The target was a bacterial class I SAM-dependent methyltransferase: MDDYKKINKAAWNLKTNIHINSEFYDNESFLKGKSSLKHIELELLGDINGKSILHLQCHFGQDTISLSRLGGKATGIDLSDNAINYAQNMAKGLKTDTQFICSDIYELPNVLDNKFDVVFTSYGVIGWLPDMEQWAKIVAHYLKPGGQFIMVEFHPVVWMFDDDFESIDYSYFKGAEIIEQLEGSYADRNATINYSTITWTHSLSEVIYNLIRAGIHITKFEEYNYSPYNCFKHTIQVDKDKYRIRHLNNKLPMTYAITGVKP

The starting binder was this nanobody, numbered sequentially along its chain: EVQLVESGGRLVRTGGSLRLSCAASGFTSPPDIMGWFRQAPGKEREVVAAIDKDVSNNWHADFVKGRFTISRDNAKNTVYLQMNSLKPEDTAVYYCAALVERFGNRMTTYWGQGTQVTVSS

This is the structural model for those sequences.
């Protein structure tokens, strides 16, 4: 599956440079001091002042810098070199001591030796990873004894649906999404190749069991019938930073959170 | 059926100019982002420039800033790369890419077959 890294990296590199100024990321307010962290992860993090934090799959680094603004010693990692370059420049301009590393998460032990008080990951990231067993080993590897793992993610039930939330198109249980790889050979001249980005569905049992197998003691598991982000079609806002799919209302689990401790 | 067809790649002397075109067809609606990548022999494919469908945001890699300009004509569903002050290190196959965003950060990326740009000393 090494091809998935190239496909996904190219897509994110293309998107990153356009989307940094989008209204969705609210980057202008962020640069002026608004936190990018949402209520769920803020509650789970608690007081992080002085704690070392590894933020996995940090994208533009807004959440990583927000952790530093709360007094954490944060390090963010992401596969996208364009996202990391932007994050590094933003941290420099904001004069925050936030570190960023461009790396595939599975290759991270080759470039990072530190251990951390907290390993943090959030929203829309594990679907880019094929191997939850190796992921969980990476999480455990980077935790100090007594260190805390904190995760908030979109619920795997959300990924079962088509874009309009009208039909079940994908399996809840682990599987690669079908890659639309059309190698057309037309009679005269044209073979356009296309790829969907390669993502995986990871069931709750897959995520939780692999964390347990990696030696992490699960301390909290919560599910939420809303998304903190307005990033789906047909949403209705039911409270500040709480969105649901209008025709599904409160029937759909949309977000979950896990905390754990390395003994 | 979605198709991206690049054109305009050729041999040109150092300091010269080229304009690359990429005609997109078969999309139900305009792609959210279009852009150009390049791949030199033995190197990884790298993003050169990108532009959104509203033509409100664009981006250029630092190694081409001030020399290359991306533009987009939604009426023709075509993206362009104006390449000025060309250098030998700009020699590469240039690929058009179109990105269609889906919910939850899922994306489909479409690629053309590439057009060769060669910059001679």
């Amino acid at each position: 599956m090494d091809d998935y890294k190239k496909i996904n990296k190219a897509a994110w590199n293309l998107k990153t440079n356009i989307h940094i100024n989008s209204e969705f990321y609210d980057n202008e307010s962020f640069l002026k001091g608004k936190s990018s962290l949402k209520h769920i992860e803020l509650e789970l993090l608690g007081d992080i002042n002085g704690k070392s934090i590894l933020h996995l799959q940090c994208h533009f680094g807004q959440d990583t810098i927000s952790l530093s603004r709360l007094g954490g010693k944060a390090t963010g990692i992401d596969l996208s070199d364009n996202a990391i370059n932007y994050a590094q420049n933003m941290a420099k301009g904001l004069k925050t001591d936030t570190q960023f590393i461009c790396s595939d998460i599975y290759e991270l032990p080759n470039v990072l030796d530190n251990k951390f008080d907290v390993v943090f990951t959030s929203y829309g990231v594990i679907g880019w990873l094929p191997d939850m067993e190796q992921w969980a080993k990476i999480v455990a590897h980077y935790l100090k004894p007594g260190g805390q793992f904190i995760m908030v993610e979109f619920h795997p039930v959300v990924w079962m649906f088509d874009d309009d939330f009208e039909s079940i198109d994908y399996s809840y249980f682990k599987g690669a999404e079908i890659i639309e790889q059309l190698e057309g050979s037309y009679a005269d001249r044209n073979a356009t190749i296309n790829y969907s980005t390669i993502t995986w569905t990871h069931s709750l049992s897959e995520v939780i069991y692999n964390l347990i197998r990696a030696g992490i003691h699960i301390t909290k598991f919560e599910e939420y019938n809303y998304s903190p982000y307005n990033c789906f079609k047909h949403t209705i806002q039911v409270d500040k930073d709480k969105y649901r799919i209008r025709h599904l209302n409160n029937k759909l689990p949309m977000t979950y959170a896990i905390t754990g401790v390395k003994p | 059926e979605v198709q991206l067809v690049e054109s305009g790649g050729r041999l040109v002397r150092t300091g010269g100019s080229l304009r690359l075109s990429c005609a997109a067809s078969g999309f139900t609606s305009p792609p959210d982002i279009m852009g150009w990548f390049r791949q030199a022999p033995g190197k990884e494919r790298e993003v050169v420039a990108a532009i959104d469908k509203d033509v409100s945001n664009n981006w250029h890699a630092d190694f081409v800033k001030g020399r290359f300009t991306i533009s987009r004509d939604n009426a023709k569903n075509t993206v362009y790369l104006q390449m000025n002050s060309l250098k030998p290190e700009d020699t590469a196959v240039y690929y058009c890419a179109a990105l269609v965003e889906r919910f939850g950060n899922r994306m489909t990326t479409y690629w053309g077959q590439g057009t060769q740009v060669t910059v001679s000393s």

Every structure and every effect on binding here was computed, not measured.

The first mutant changed L to Y at position 99 and M to L at position 107, and was predicted to weaken binding greatly. In the starting design's CDR3, L99 rested against the target's helical A11 and L14, while M107 nestled among target residues A11, W12, K15, W128 and T197. The mutant could not be placed reliably, so neither mutation could be singled out.

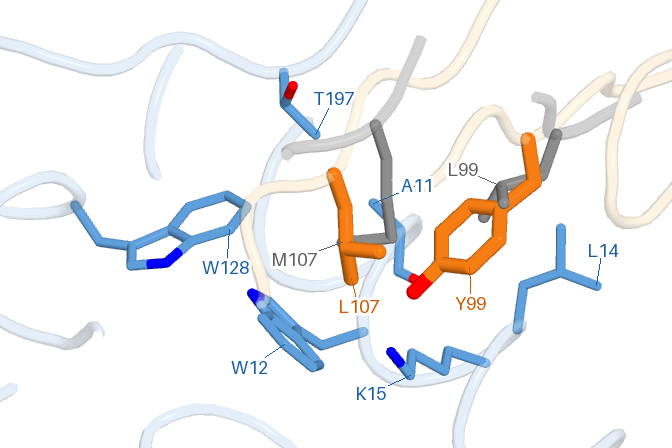
L to Y at 99 and M to L at 107, with old side chains gray, new ones orange and target residues, including W12, L14 and W128, blue. The close-ups each come from a single predicted structure, whose polar contacts are dashed; a bond that most other predictions lack is treated as absent in the text.

Changing I to L at position 51 and W to N at position 59 left predicted binding about the same. Both lay in CDR2. Either residue at 51 only grazed target I18, while N59 kept tryptophan's contact with target N17 and added a hydrogen bond to its backbone. The large ring seemed dispensable, but the start remained the working design.

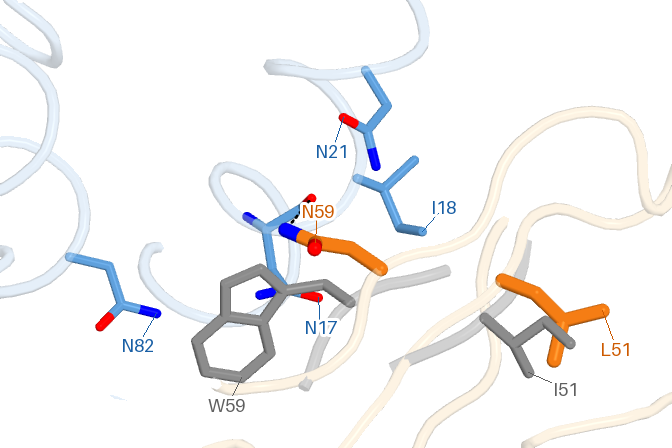
I to L at 51 and W to N at 59, near target N17 and I18.

W to L at position 59, with E to L at position 101, was computed to be strongly unfavorable. In CDR3, E101 had hydrogen-bonded to target H19, which leucine's side chain cannot do. No dependable model of the complex emerged.

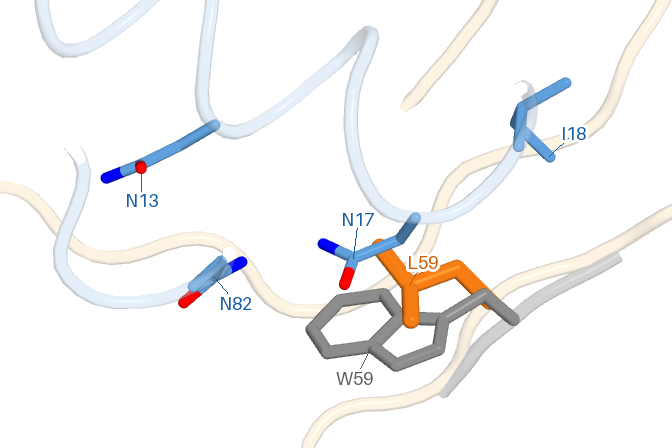
W to L at 59, laid onto the earlier design's pose beside target N17 and I18.

On its own, E to L at position 101 was predicted to weaken binding, though less severely. The placement was again uncertain, but the result suggested that target H19 needed a polar partner.

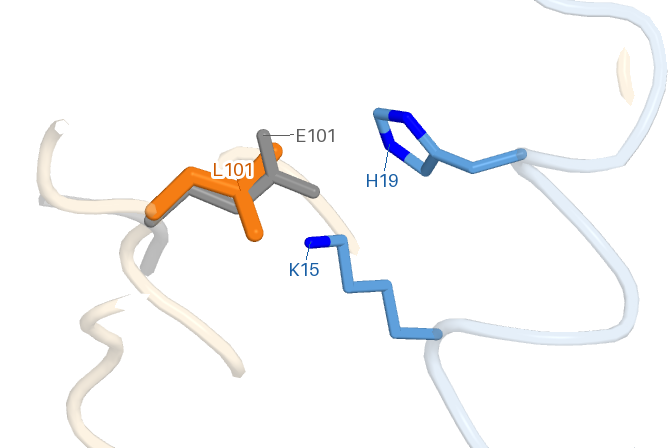
E to L at 101, with target K15 and H19.

Next came I to Y at position 33, F to V at position 103 and T to Y at position 108, together computed to be unfavorable. CDR1's I33 had touched target L14, K15 and I18. In CDR3, F103 had occupied a largely hydrophobic target patch around W159 and F232, and T108 had hydrogen-bonded to target S196. With no trustworthy structure, the cause stayed open.

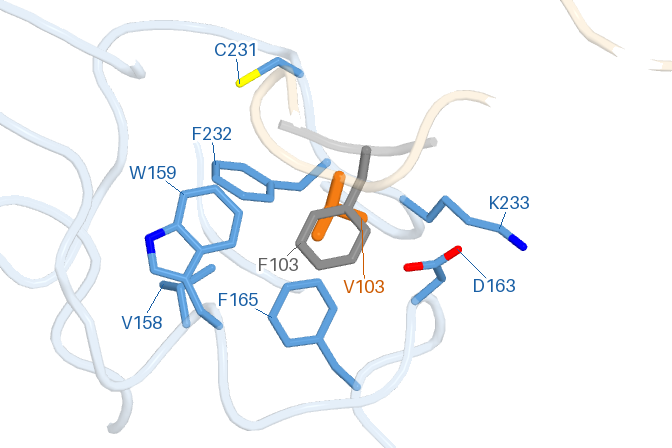
F to V at 103, among target W159, D163, F165 and F232.

Another mutant combined N to R at position 58, N to G at position 105 and T to L at position 109, and was predicted to strengthen binding. Position 58 in CDR2 stayed at the fringe of target I18. Glycine surrendered N105's hydrogen bond to target K15, but neighboring G104 gained a backbone bond with target C231. T109 had paired its backbone with target Y195, whereas leucine leaned on target A10 and A11. Loop flexibility or nonpolar packing may have helped. All three mutations entered the working design.

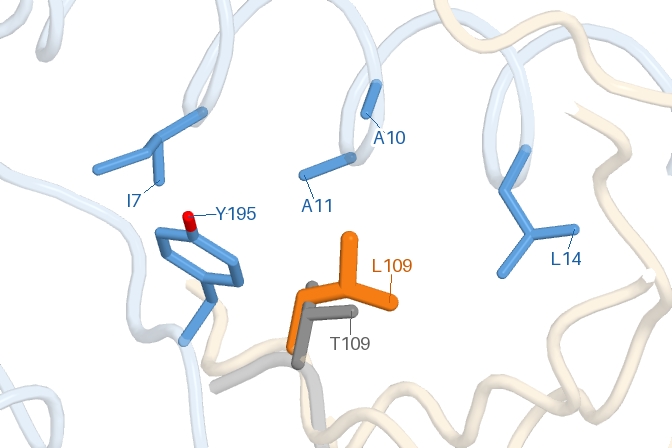
T to L at 109, with target A10, A11 and Y195.

From there, T to A at position 108 and L to F at position 109 were computed to be favorable. Alanine largely withdrew from target S196, while phenylalanine reached beyond target A10 and A11 to L14 and T197. The ring plausibly covered that nonpolar helix face more fully, although the mutations were not separated. Both were carried forward.

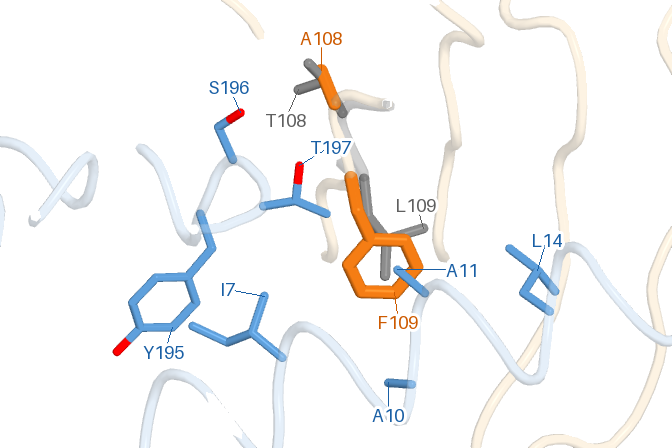
T to A at 108 and L to F at 109, with target A10, A11, L14 and S196.

A large weakening was predicted for W to Y at position 59 with R to E at position 106. W59 had lain against target N17, and CDR3's R106 against target W159. Arginine generally suits an aromatic face better than glutamate does, but without a reliable pose that explanation remained tentative.

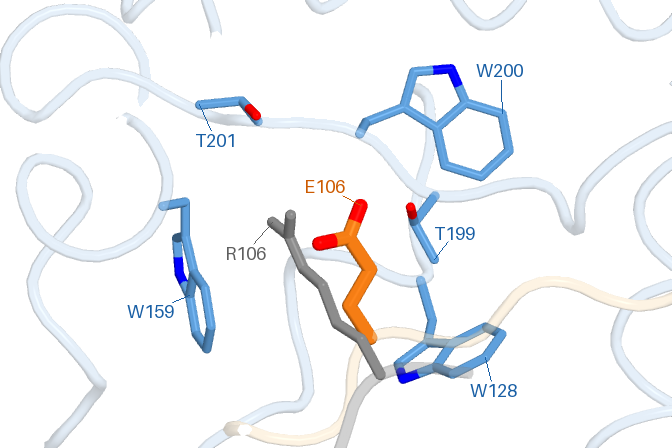
R to E at 106, near target W159, T199 and W200.

The single mutation F to K at position 103 was predicted to strengthen binding. In the working design, phenylalanine had contacted target D163 and F232. Lysine lay along target V158, W159, F165 and F232, formed a salt bridge with D163 and hydrogen-bonded to the backbone of F161. It apparently served both characters of this site, with a hydrocarbon stem for the nonpolar walls and a positive tip for the acid. K103 joined the working design.

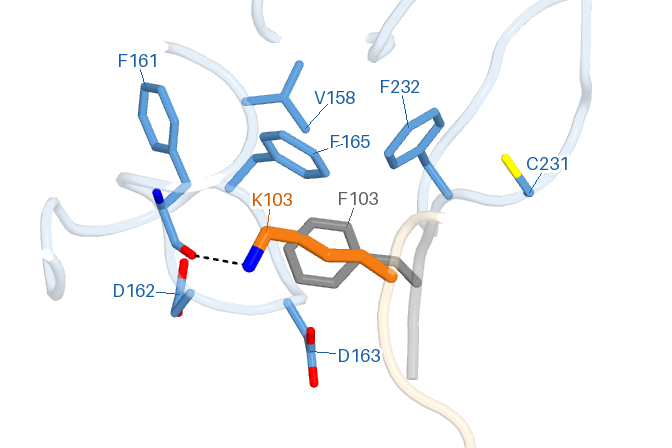
F to K at 103, with target V158, F161, D163 and F232.

M to D at position 107 was computed to be strongly unfavorable. Aspartate made a salt bridge with target K15 and kept backbone bonding to T197, but lost methionine's packing against target A11, W12 and W128. A new charge pair probably could not repay the cost of emptying a hydrophobic pocket and drawing a carboxylate out of water.

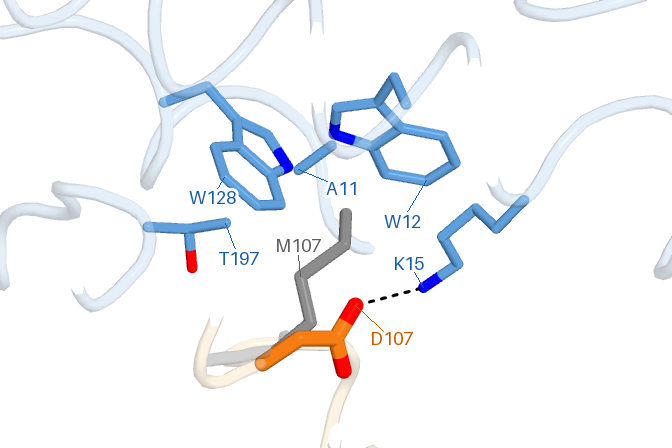
M to D at 107, among target W12, K15 and W128.

Combining R to Y at position 102, M to D at position 107 and F to L at position 109 was also predicted to weaken binding sharply. Tyrosine lost arginine's salt bridge with target D163 and its hydrogen bond to target Y170. D107 again traded packing for a salt bridge, and L109 fell short of target L14. Since aspartate alone had been so costly, the other mutations' shares were unclear.

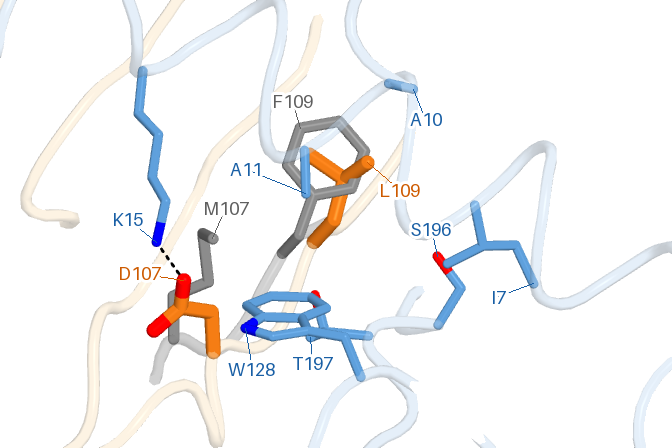
M to D at 107 and F to L at 109, with target A10, A11, K15 and W128.

For F to R at position 109, the computed effect was highly unfavorable. Arginine reached target I7, hydrogen-bonding to its backbone, and still touched A11. However, it gave up target A10 and L14 and the backbone pairing with S196, which suggested that this surface preferred a nonpolar cover.

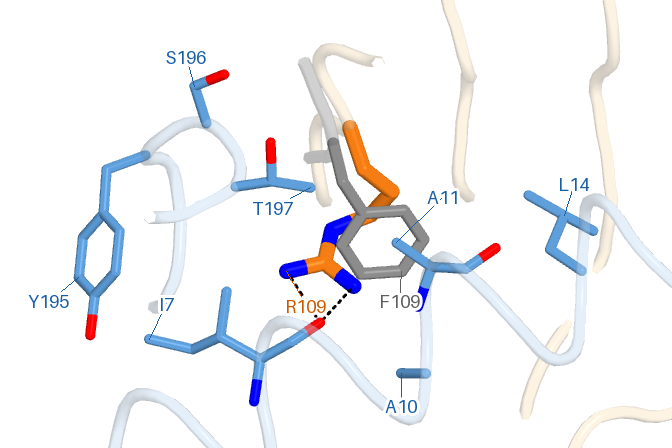
F to R at 109, with target I7, A10, L14 and S196.

I to F at position 51 with G to V at position 104 was predicted to weaken binding greatly. Position 51 still only brushed target I18. Valine gained contacts with target F154, C231 and F232, but glycine's backbone bond to C231 disappeared, as did the bond from binder G105 to target K15. Perhaps this stretch of CDR3 could not accept a branched side chain without shifting.

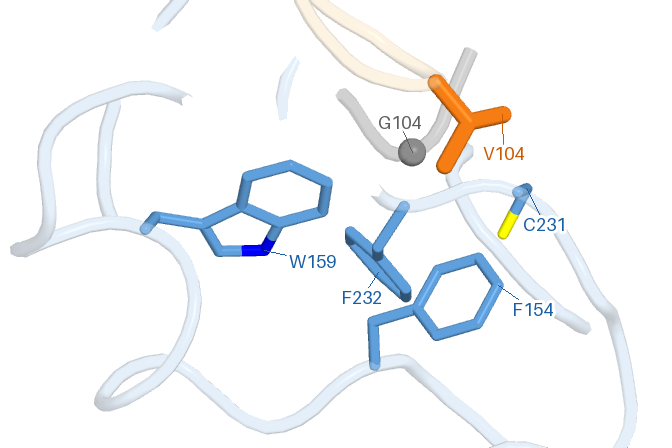
G to V at 104, beside target F154, C231 and F232.

The pairing of R to V at position 106 and A to Y at position 108 was computed to be very unfavorable. Valine retained contact with target W159 but lacked arginine's reach to T199 and the backbone of W200. Tyrosine found target I179, while binder K103 and G105 lost backbone hydrogen bonds, hinting at a wider disturbance of the loop.

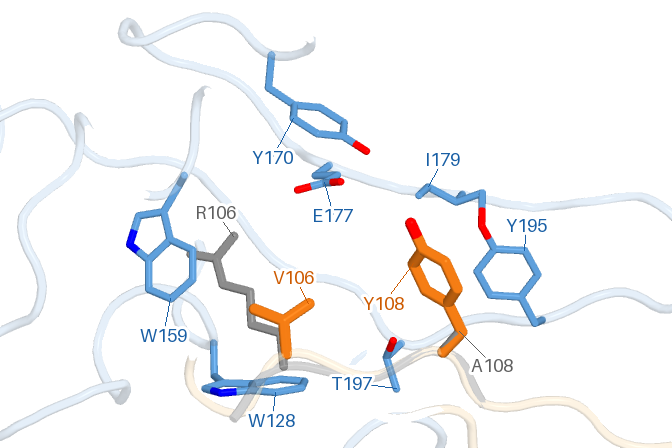
R to V at 106 and A to Y at 108, with target W159, I179 and T197.

Predicted binding weakened markedly with K to F at position 103, G to P at position 105 and A to D at position 108. Phenylalanine forfeited the salt bridge to target D163, reversing a favorable mutation. Proline touched target G124 and W159 but lost glycine's backbone bond to target K15. Aspartate, like alanine, hardly met the target.

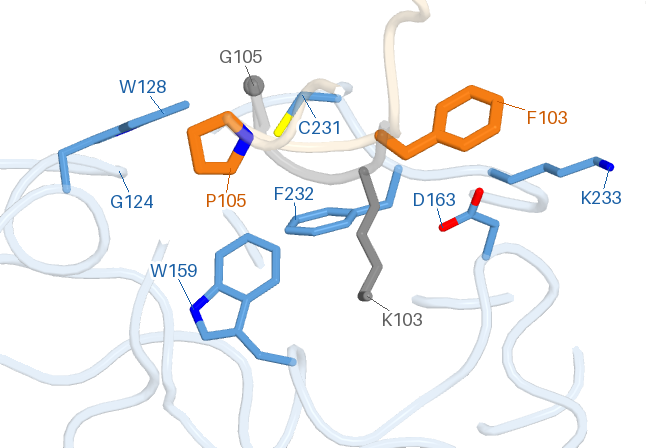
K to F at 103 and G to P at 105, with target G124, W159, D163 and F232.

R to T at position 106, M to V at position 107 and F to M at position 109 were together computed to be unfavorable. Threonine touched target W128 and W159 but lost T199 and W200, and valine no longer reached target A11 or W12. Methionine preserved phenylalanine's contacts, so the shortened side chains at 106 and 107 seemed the likelier cause.

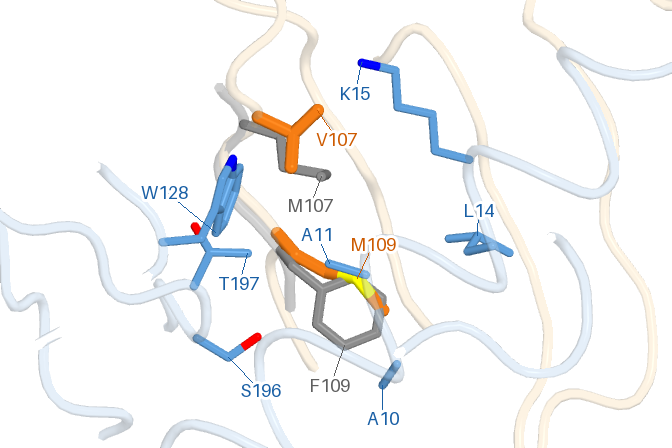
M to V at 107 and F to M at 109, with target A11, L14, K15 and W128.

The best design overall was therefore the working design carrying R58, K103, G105, A108 and F109, predicted to bind far more strongly than the start, with a confidently modelled interface: EVQLVESGGRLVRTGGSLRLSCAASGFTSPPDIMGWFRQAPGKEREVVAAIDKDVSNRWHADFVKGRFTISRDNAKNTVYLQMNSLKPEDTAVYYCAALVERKGGRMAFYWGQGTQVTVSS

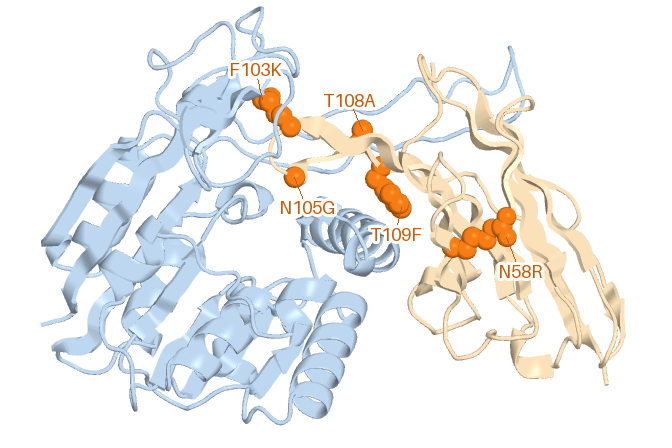
The whole final complex, with the target pale blue, the binder pale orange and side chains that differ from the start as orange spheres.

So what did this target want from a binder? The predictions favored an interface carried mainly by CDR3. At 103, they preferred lysine, which could cross a hydrophobic patch and meet target D163. At 107, they favored methionine's long, nonpolar chain beside target W12 and W128, and at 109 a large hydrophobic residue over target A10, A11 and L14. Glutamate at 101 was worth keeping as a partner for target H19.

Less directly, since these positions changed only in combination, the predictions supported arginines at 102 and 106 for their long polar reach, glycines at 104 and 105 for backbone hydrogen bonding, and a small residue at 108. They argued against aspartate at 107, arginine at 109 and leucine at 101, and more broadly against gaining a new contact at the expense of established packing or backbone bonds.